User: The starting design is an antibody Fv against a DUF4248 domain-containing protein from Bacteroidaceae. How does it sit on its target?

Starting design: VH: EVQLVQSGPELKKPGASVKVSCKASGYTFTGPDINWVRQAPGQGLEWMGWINTRTFKPTYADDFKGRFVFSLDTSVSTAYLQISSLKAEDTAVYYCERGFPTGNWGQGTLVTVSS VL: DIQVTQSPSSLSASVGDRVTITCITSTDTGEDLNWYQQKPGKVPKLLISGGEFLEPGVPSRFSGSGSGTDFTLTISSLQPEDVATYYCLQEDDSPSTFGQGTKVEIK

Target: MKEEMEKDERFIIRTYEKAELAHLYNPNMPLVSAMRKLRAWIRRNRQLTDALTATGENKRDHSYTPRQVSLIVAVLGEP

Structure prediction before any mutation:
Amino acid sequence: MKEEMEKDERFIIRTYEKAELAHLYNPNMPLVSAMRKLRAWIRRNRQLTDALTATGENKRDHSYTPRQVSLIVAVLGEP
Amino acid sequence: EVQLVQSGPELKKPGASVKVSCKASGYTFTGPDINWVRQAPGQGLEWMGWINTRTFKPTYADDFKGRFVFSLDTSVSTAYLQISSLKAEDTAVYYCERGFPTGNWGQGTLVTVSS
Amino acid sequence: DIQVTQSPSSLSASVGDRVTITCITSTDTGEDLNWYQQKPGKVPKLLISGGEFLEPGVPSRFSGSGSGTDFTLTISSLQPEDVATYYCLQEDDSPSTFGQGTKVEIK
């Protein structure tokens, strides 16, 4: 039998593509929908929204910086 | 296990003050914001504003700028709503709600203002 | 503050009927609209976030649609336990605003 590859289950703070992070939070939906849902979750928290804006987050960006990821997971928990 | 437990009902006379508490448990209090919502008897929901639990900065909807003050005590994971110079039209149920995807609400606090 | 107009203010329907509730906002809010249910004597409950995303435990007969200024909550087949008042809440950079509510009753 071929050896199974072990997955690192530990979530790591780093740069994520927005689609990548959204998929981790909602793996059982299409990527477009997962991204819209993550945005809706973030927008439910005004404090998080303001903090992300203060870091220069732009909705047209394709990724979150490690600082932005840290802010998100501090509120939403790790995916 | 997330809970927002509010203080009990209040009966006040016009001109008095009241302070409603909202004690949070089951999560990191300084992560999400706290919103306040009013519902007068037989009426709809009114969004009053929110408070940043990290910076302590409140934001009020226009109709609630003045006699309404939001505050926090993070050492006991508690948010407060203070209403001064109470009027009869302040009679309502006051809710706290945390700004989180699952939308957790306190049980509401009835404030009755009657002469 | 953004104005939110919810319609109808009340409705009465039979079990199994399709029910539609609308919210119209005075300015484009993108997809930043939530739907809440408040059963008589209970605290409000979040049903739908971001215009369309059902919260965990919400029955699939509930759906949300729309964007910009026009948003719709639909109950595909009304059930007795759906008797409640429904509210939309717009969430924008300005202070949030609830619609005035729609009271849903069974005939």

Expert: All structures and binding outcomes here are computational estimates, and none has been measured. HC and LC mark the antibody's heavy and light chains, unprefixed residues are the target's, and numbering is sequential along each chain.

The Fv covers a largely helical, arginine-rich surface. HC CDR1 and CDR2 surround Q47, while HC W47 and HC W50 lie against R46. Salt bridges join HC E97 to R44, LC D32 to R39 and R43, and LC E52 to R36. This design is the reference until a mutant improves on it.

User: What happens with HC G103->D/LC G50->A?

Expert: Predicted affinity falls sharply. In the reference, HC G103 only grazes R44, as LC G50 does A40. The mutant has no reliable docking arrangement. One or both sites may lack room for a side chain, but the two effects cannot be separated.

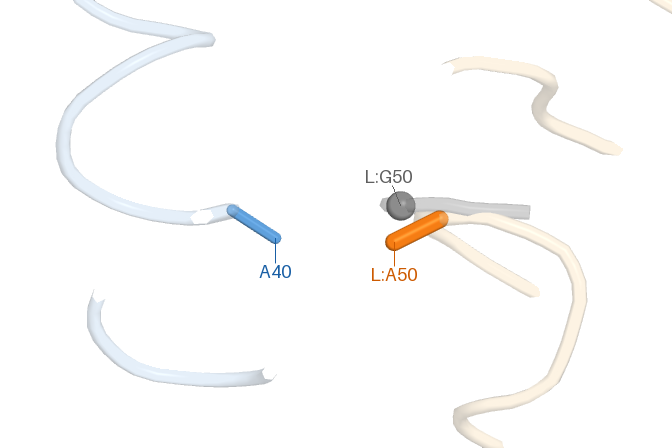
LC G50->A beside target A40, with the old side chain gray, the new one orange and target residues blue. In every panel, a dashed line is a polar contact in that particular model; some don't hold up in repeat predictions, and the text doesn't count them.

User: And HC D33->I/LC S94->P?

Expert: The modelled interaction gets much weaker. HC D33 hydrogen-bonds to the backbone of R46 and Q47, which an isoleucine side chain cannot do. LC S94 hardly reaches R46, though proline could reshape its loop. Either might matter, and the mutant's placement is uncertain.

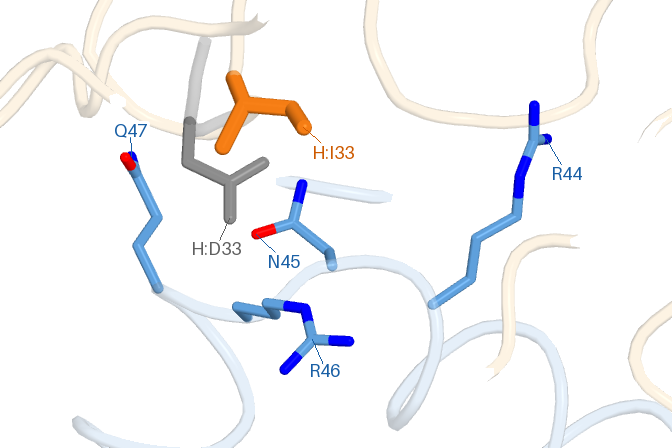
HC D33->I with target R44, N45, R46 and Q47.

User: What about HC D33->S/LC D92->Y?

Expert: Predicted affinity is about unchanged, so the reference stays. HC S33 gives up the aspartate's hydrogen bonds, while LC Y92 gains one from its backbone to R43 and LC E31 settles against R36. The gains may offset the loss, or a small polar residue may simply be tolerated at HC 33.

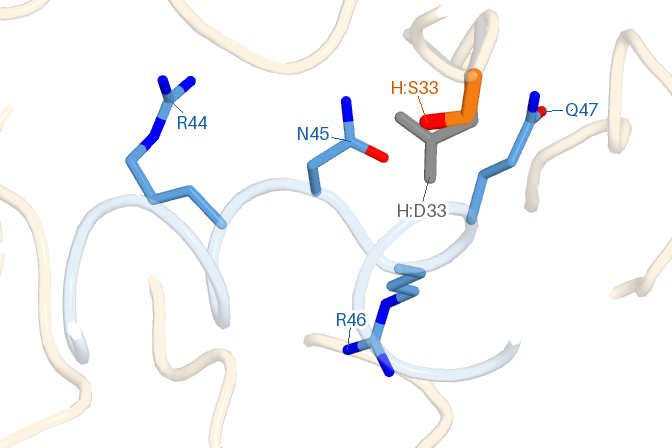
HC D33->S with target R44, N45, R46 and Q47.

User: How does HC P101->Y fare?

Expert: It is predicted to destabilize the complex. HC P101 only brushes R44, and the mutant cannot be placed with confidence, so contacts explain little. Proline may hold HC CDR3 in shape, or tyrosine may be too bulky here.

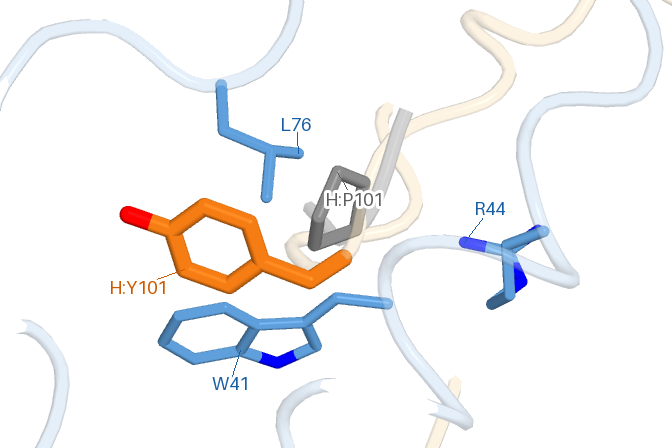
HC P101->Y near target W41, R44 and L76.

User: And HC P101->L/LC S96->V?

Expert: Predicted affinity falls steeply, and no dependable pose emerges. Besides losing the proline, this mutant removes the LC S96 hydroxyl that hydrogen-bonds to R46. The result fits a structural role for HC P101, although the valine may contribute too.

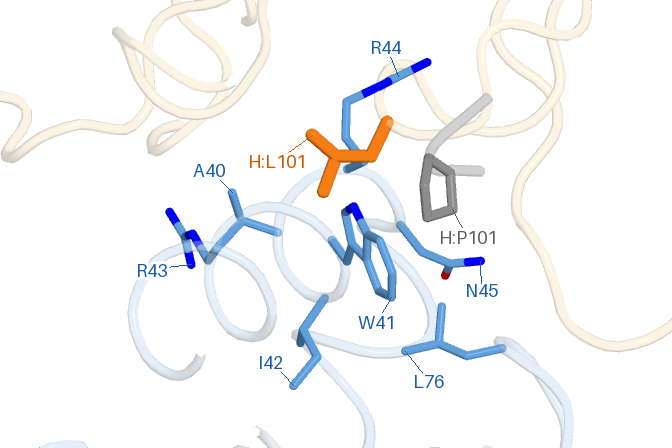
HC P101->L, laid onto the reference pose, with target A40 through N45 and L76.

User: What does HC F100->N/LC S96->G do?

Expert: The modelled interaction gets weaker. HC 100 trades its ring's contact with L76 for a backbone hydrogen bond to R44. LC G96 lacks the serine's bond to R46, and the salt bridge from LC D32 to R39 also disappears. Any of these losses could contribute.

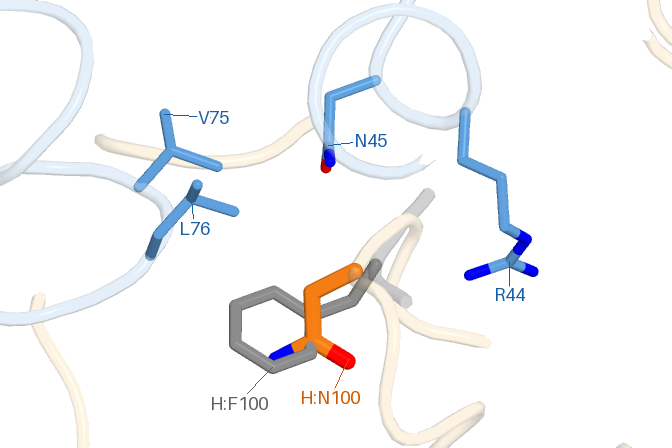
HC F100->N with target R44, N45, V75 and L76.

User: What about HC N35->A/LC F53->E?

Expert: Predicted affinity falls. HC 35 stays at the fringe of R46. LC E53 still lies against S33 and R36 but loses the phenylalanine's contact with K37, forming no salt bridge despite those basic neighbours. Elsewhere, HC E97 loses its bridge to R44, while the gains include one from HC D33 to R46. Adding negative charge does not seem sufficient in itself.

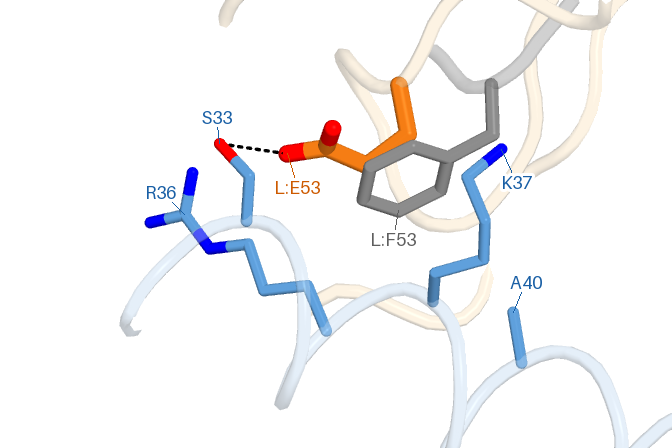
LC F53->E beside target S33, R36, K37 and A40.

User: And HC W50->K?

Expert: This mutation is predicted to destabilize the complex severely. The tryptophan offers a broad, flat face to R46 and Q47. Lysine removes that face and brings positive charge near an arginine, a plausible explanation, although the mutant's own contacts are unresolved.

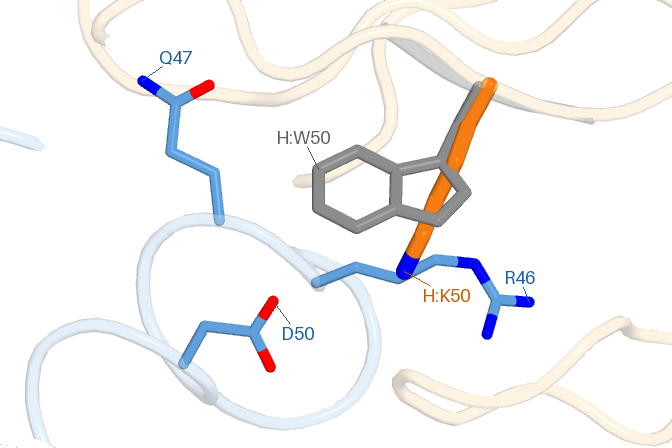
HC W50->K, overlaid on the reference pose, with target R46, Q47 and D50.

User: What happens with HC T53->P?

Expert: The modelled interaction weakens. HC T53 hydrogen-bonds to Q47 through both backbone and side chain. Proline has neither an amide hydrogen nor a hydroxyl, so it probably disrupts that arrangement, but there is no trustworthy pose to confirm this.

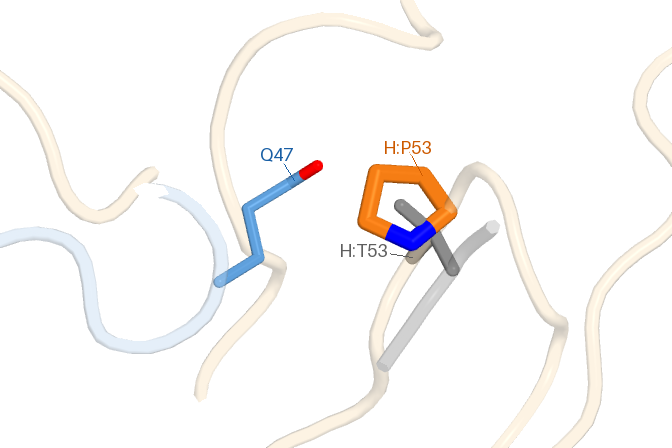
HC T53->P next to target Q47.

User: How about LC E91->I?

Expert: Predicted affinity holds roughly level, and the mutation is not kept. The glutamate rests against R44 without a salt bridge, and isoleucine rests against both R43 and R44. In this reference, the charge at LC 91 appears dispensable.

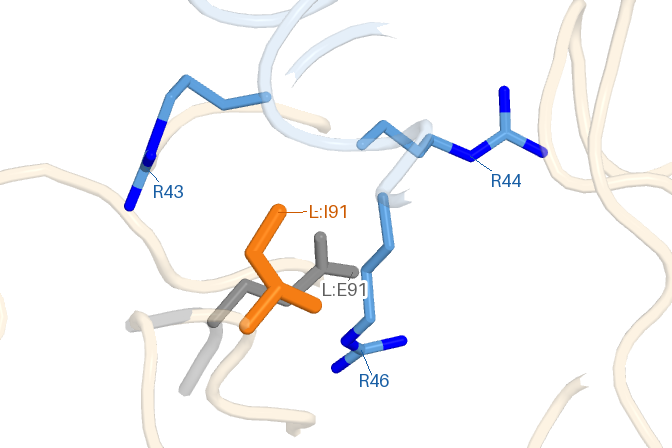
LC E91->I with target R43, R44 and R46.

User: And HC T53->R/LC F53->M?

Expert: The modelled interaction becomes far weaker, with no well-defined pose. A long cation replaces the threonine that bonds to Q47, and a flexible chain replaces the ring lying across S33, R36 and K37. Two separate patches change together, so neither can take the blame alone.

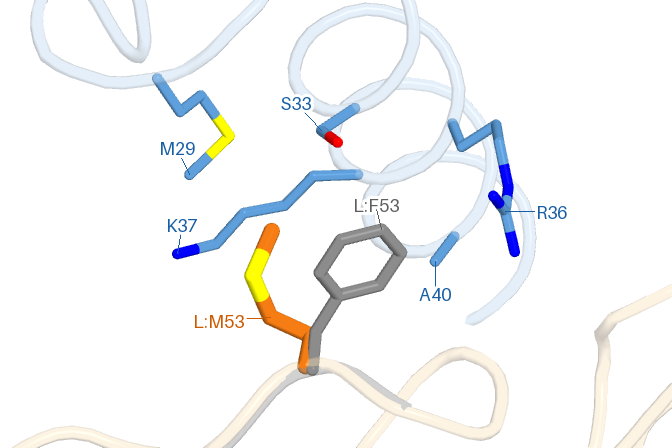
LC F53->M, laid onto the reference pose, with target M29, S33, R36, K37 and A40.

User: What does HC N52->I/HC G103->R do?

Expert: There is a large fall in predicted affinity. HC N52 lines the site for Q47, and HC G103 skims R44. The new contacts are uncertain, but isoleucine may fit that polar site poorly, and the added arginine may crowd or repel R44.

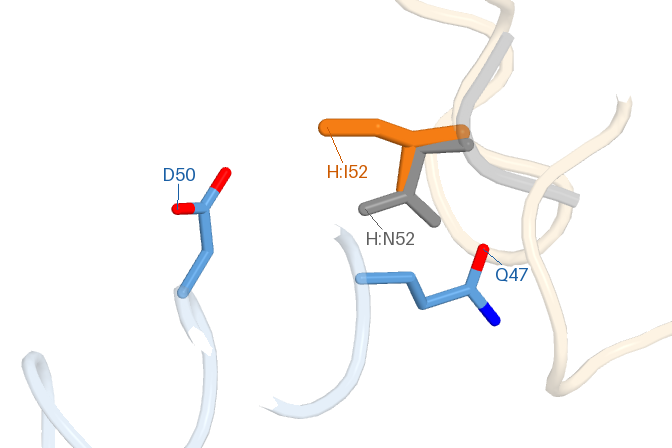
HC N52->I, overlaid on the reference pose, with target Q47 and D50.

User: What about HC P32->G/HC F56->Y?

Expert: The pair is predicted to destabilize the complex. Before and after, HC 32 makes only glancing contact with N45 and Q47, and HC 56 has no consistent target partner. Neighbouring HC G31 loses its backbone bond to Q47, perhaps because consecutive glycines loosen the loop.

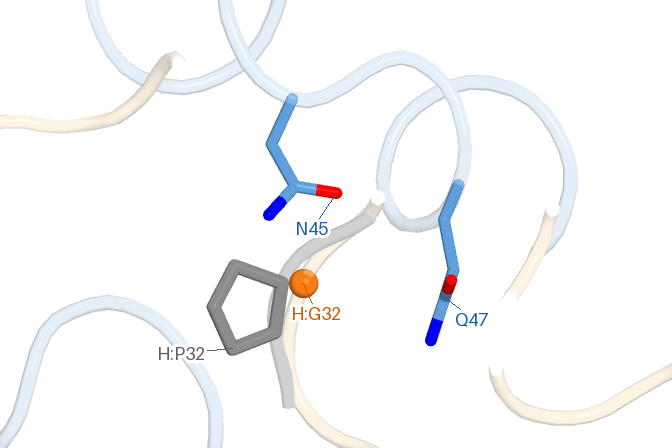
HC P32->G near target N45 and Q47.

User: And HC G31->N/LC D92->Y?

Expert: Predicted affinity rises, and this mutant becomes the reference. HC N31 keeps the backbone bond to Q47, while its new side chain hydrogen-bonds to the A74 backbone and nestles against A74 and V75. LC 92 goes from faint contact with R43 and R46 to a backbone bond with R43. That tyrosine also appears in the earlier neutral pair, which points toward the asparagine without isolating it.

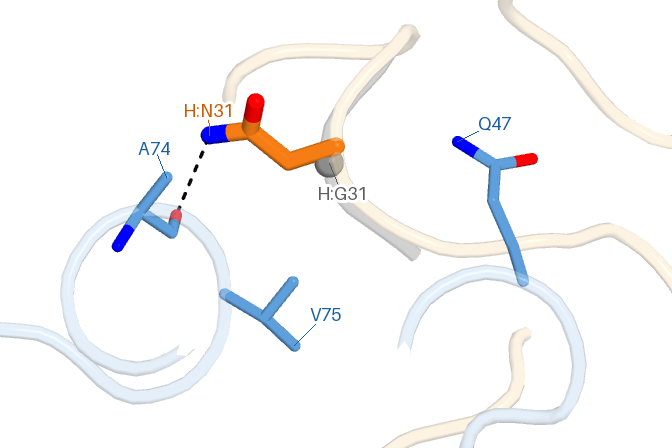
HC G31->N with target Q47, A74 and V75.

User: How does HC F100->N/LC E91->D compare?

Expert: The modelled interaction gets stronger, and both mutations join the reference. HC 100 loses contact with L76 but retains the backbone bond to R44 that the phenylalanine makes by this stage. LC E91, which now has a salt bridge to R44 and a backbone bond to R43, gives way to a shorter acid that pairs with R46. LC N34 also meets R44.

HC F100->N thus appears in both an unfavorable and a favorable pair. The difference may lie in its partner mutation or in the changed reference.

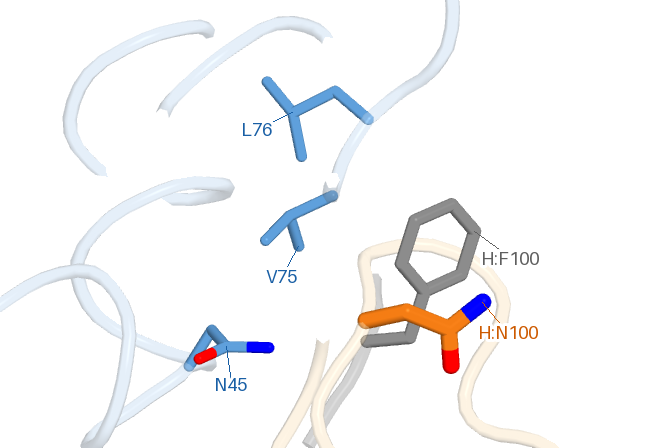
HC F100->N with target N45, V75 and L76.

User: What happens with HC P32->S?

Expert: It is predicted to stabilize the complex and is carried into the reference. Serine, like proline, scarcely touches the target, but its surroundings shift. HC N31 switches its backbone bond from Q47 to N45, HC D33 closes against R46, and HC W50 reaches D50. Packing is lost between HC N31 and A74, and between LC N34 and R44. The benefit looks indirect: serine may let the loop settle without making it as mobile as glycine would.

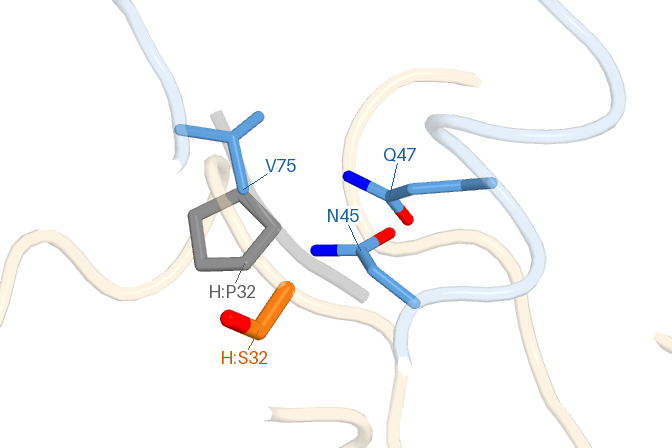
HC P32->S near target N45, Q47 and V75.

User: And HC G99->Q/LC G50->V?

Expert: Predicted affinity falls markedly. HC Q99 keeps the glycine's backbone bond to N45, adds hydrogen bonds to R46 and presses against R44 through R46, while LC V50 meets A40 more fully. HC CDR1 gains polar contacts too, but HC T30 loses its bond to Q47 and HC D33 releases the backbone of R46 and Q47. The contacts do not readily explain so large a drop. The bigger side chains may force a poorer overall fit.

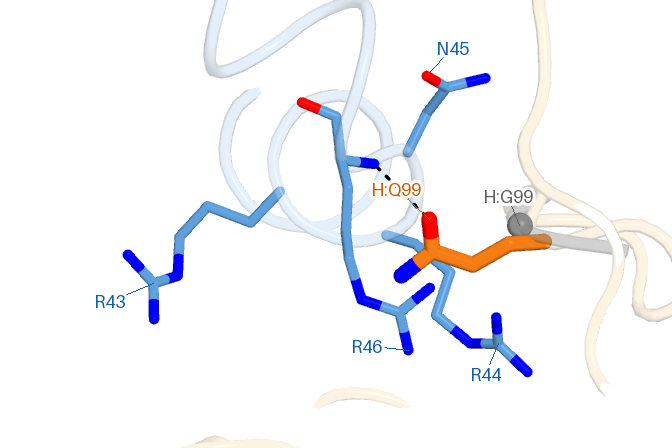
HC G99->Q with target R43, R44, N45 and R46.

User: What about HC D33->A/LC Y92->F?

Expert: The modelled interaction gets much weaker. HC A33 loses the aspartate's hydrogen bonds and packing at R46 and Q47. The bond from HC N35 to R46 also goes, as does the backbone-to-backbone bond between HC N100 and R44. LC F92 preserves the backbone bond to R43, making alanine the likelier cause, though it is not tested alone.

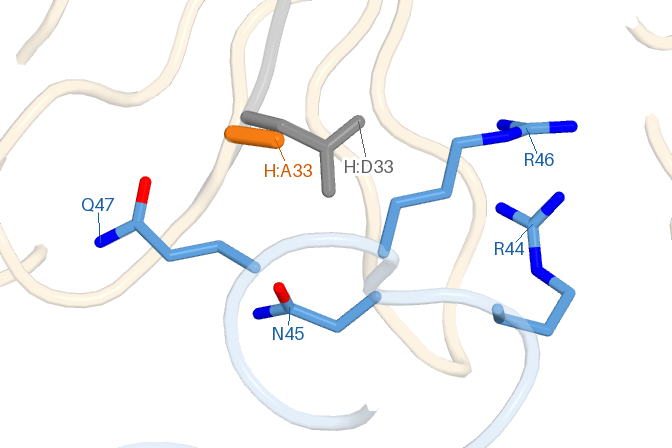
HC D33->A with target R44, N45, R46 and Q47.

User: Which design is best overall?

Expert: It is the current reference, carrying HC G31->N/HC P32->S/HC F100->N/LC E91->D/LC D92->Y. Its predicted affinity is far above that of the start, and its interface is confidently modelled.

Final design: VH: EVQLVQSGPELKKPGASVKVSCKASGYTFTNSDINWVRQAPGQGLEWMGWINTRTFKPTYADDFKGRFVFSLDTSVSTAYLQISSLKAEDTAVYYCERGNPTGNWGQGTLVTVSS VL: DIQVTQSPSSLSASVGDRVTITCITSTDTGEDLNWYQQKPGKVPKLLISGGEFLEPGVPSRFSGSGSGTDFTLTISSLQPEDVATYYCLQDYDSPSTFGQGTKVEIK

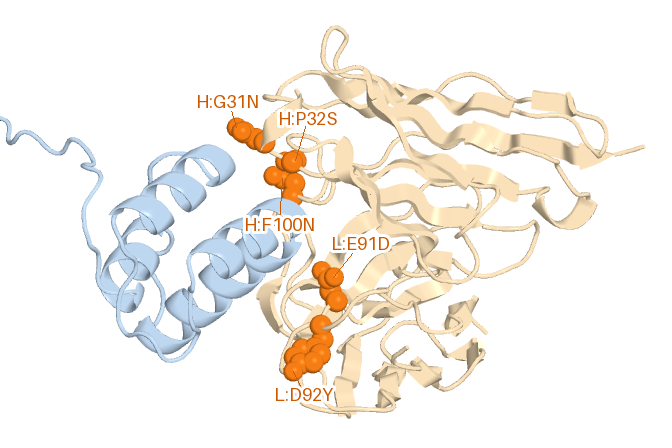
The whole final complex, with the target pale blue, the binder pale orange and side chains that differ from the start as orange spheres.

User: What does this target want from a binder?

Expert: The predictions favor a close polar fit around target R43 through Q47. HC W50 supplies an aromatic face for R46 and Q47, and HC T53 a small hydrogen-bonding partner for Q47. HC 33 appears to suit a short polar side chain, with aspartate bonding to the target backbone and serine tolerated in one pairing. Serine is favored at HC 32, the only gain isolated by a single mutation. HC N31 reaching A74, and the backbone bonds from HC N100 to R44 and LC Y92 to R43, belong to favorable pairs.

They also favor acids placed to meet particular arginines: HC E97 with R44, LC D91 with R46, LC D32 with R39 and R43, and LC E31 and LC E52 with R36.

They disfavor lysine at HC 50, proline at HC 53 and bulky replacements for HC P101, which finally rests against W41 and L76. With less certainty, since the evidence comes from pairs, they favor keeping the LC F53 ring, the LC S96 hydroxyl and the glycines at HC 99, HC 103 and LC 50, and avoiding nonpolar residues at HC 33 or extra positive charge facing this basic surface.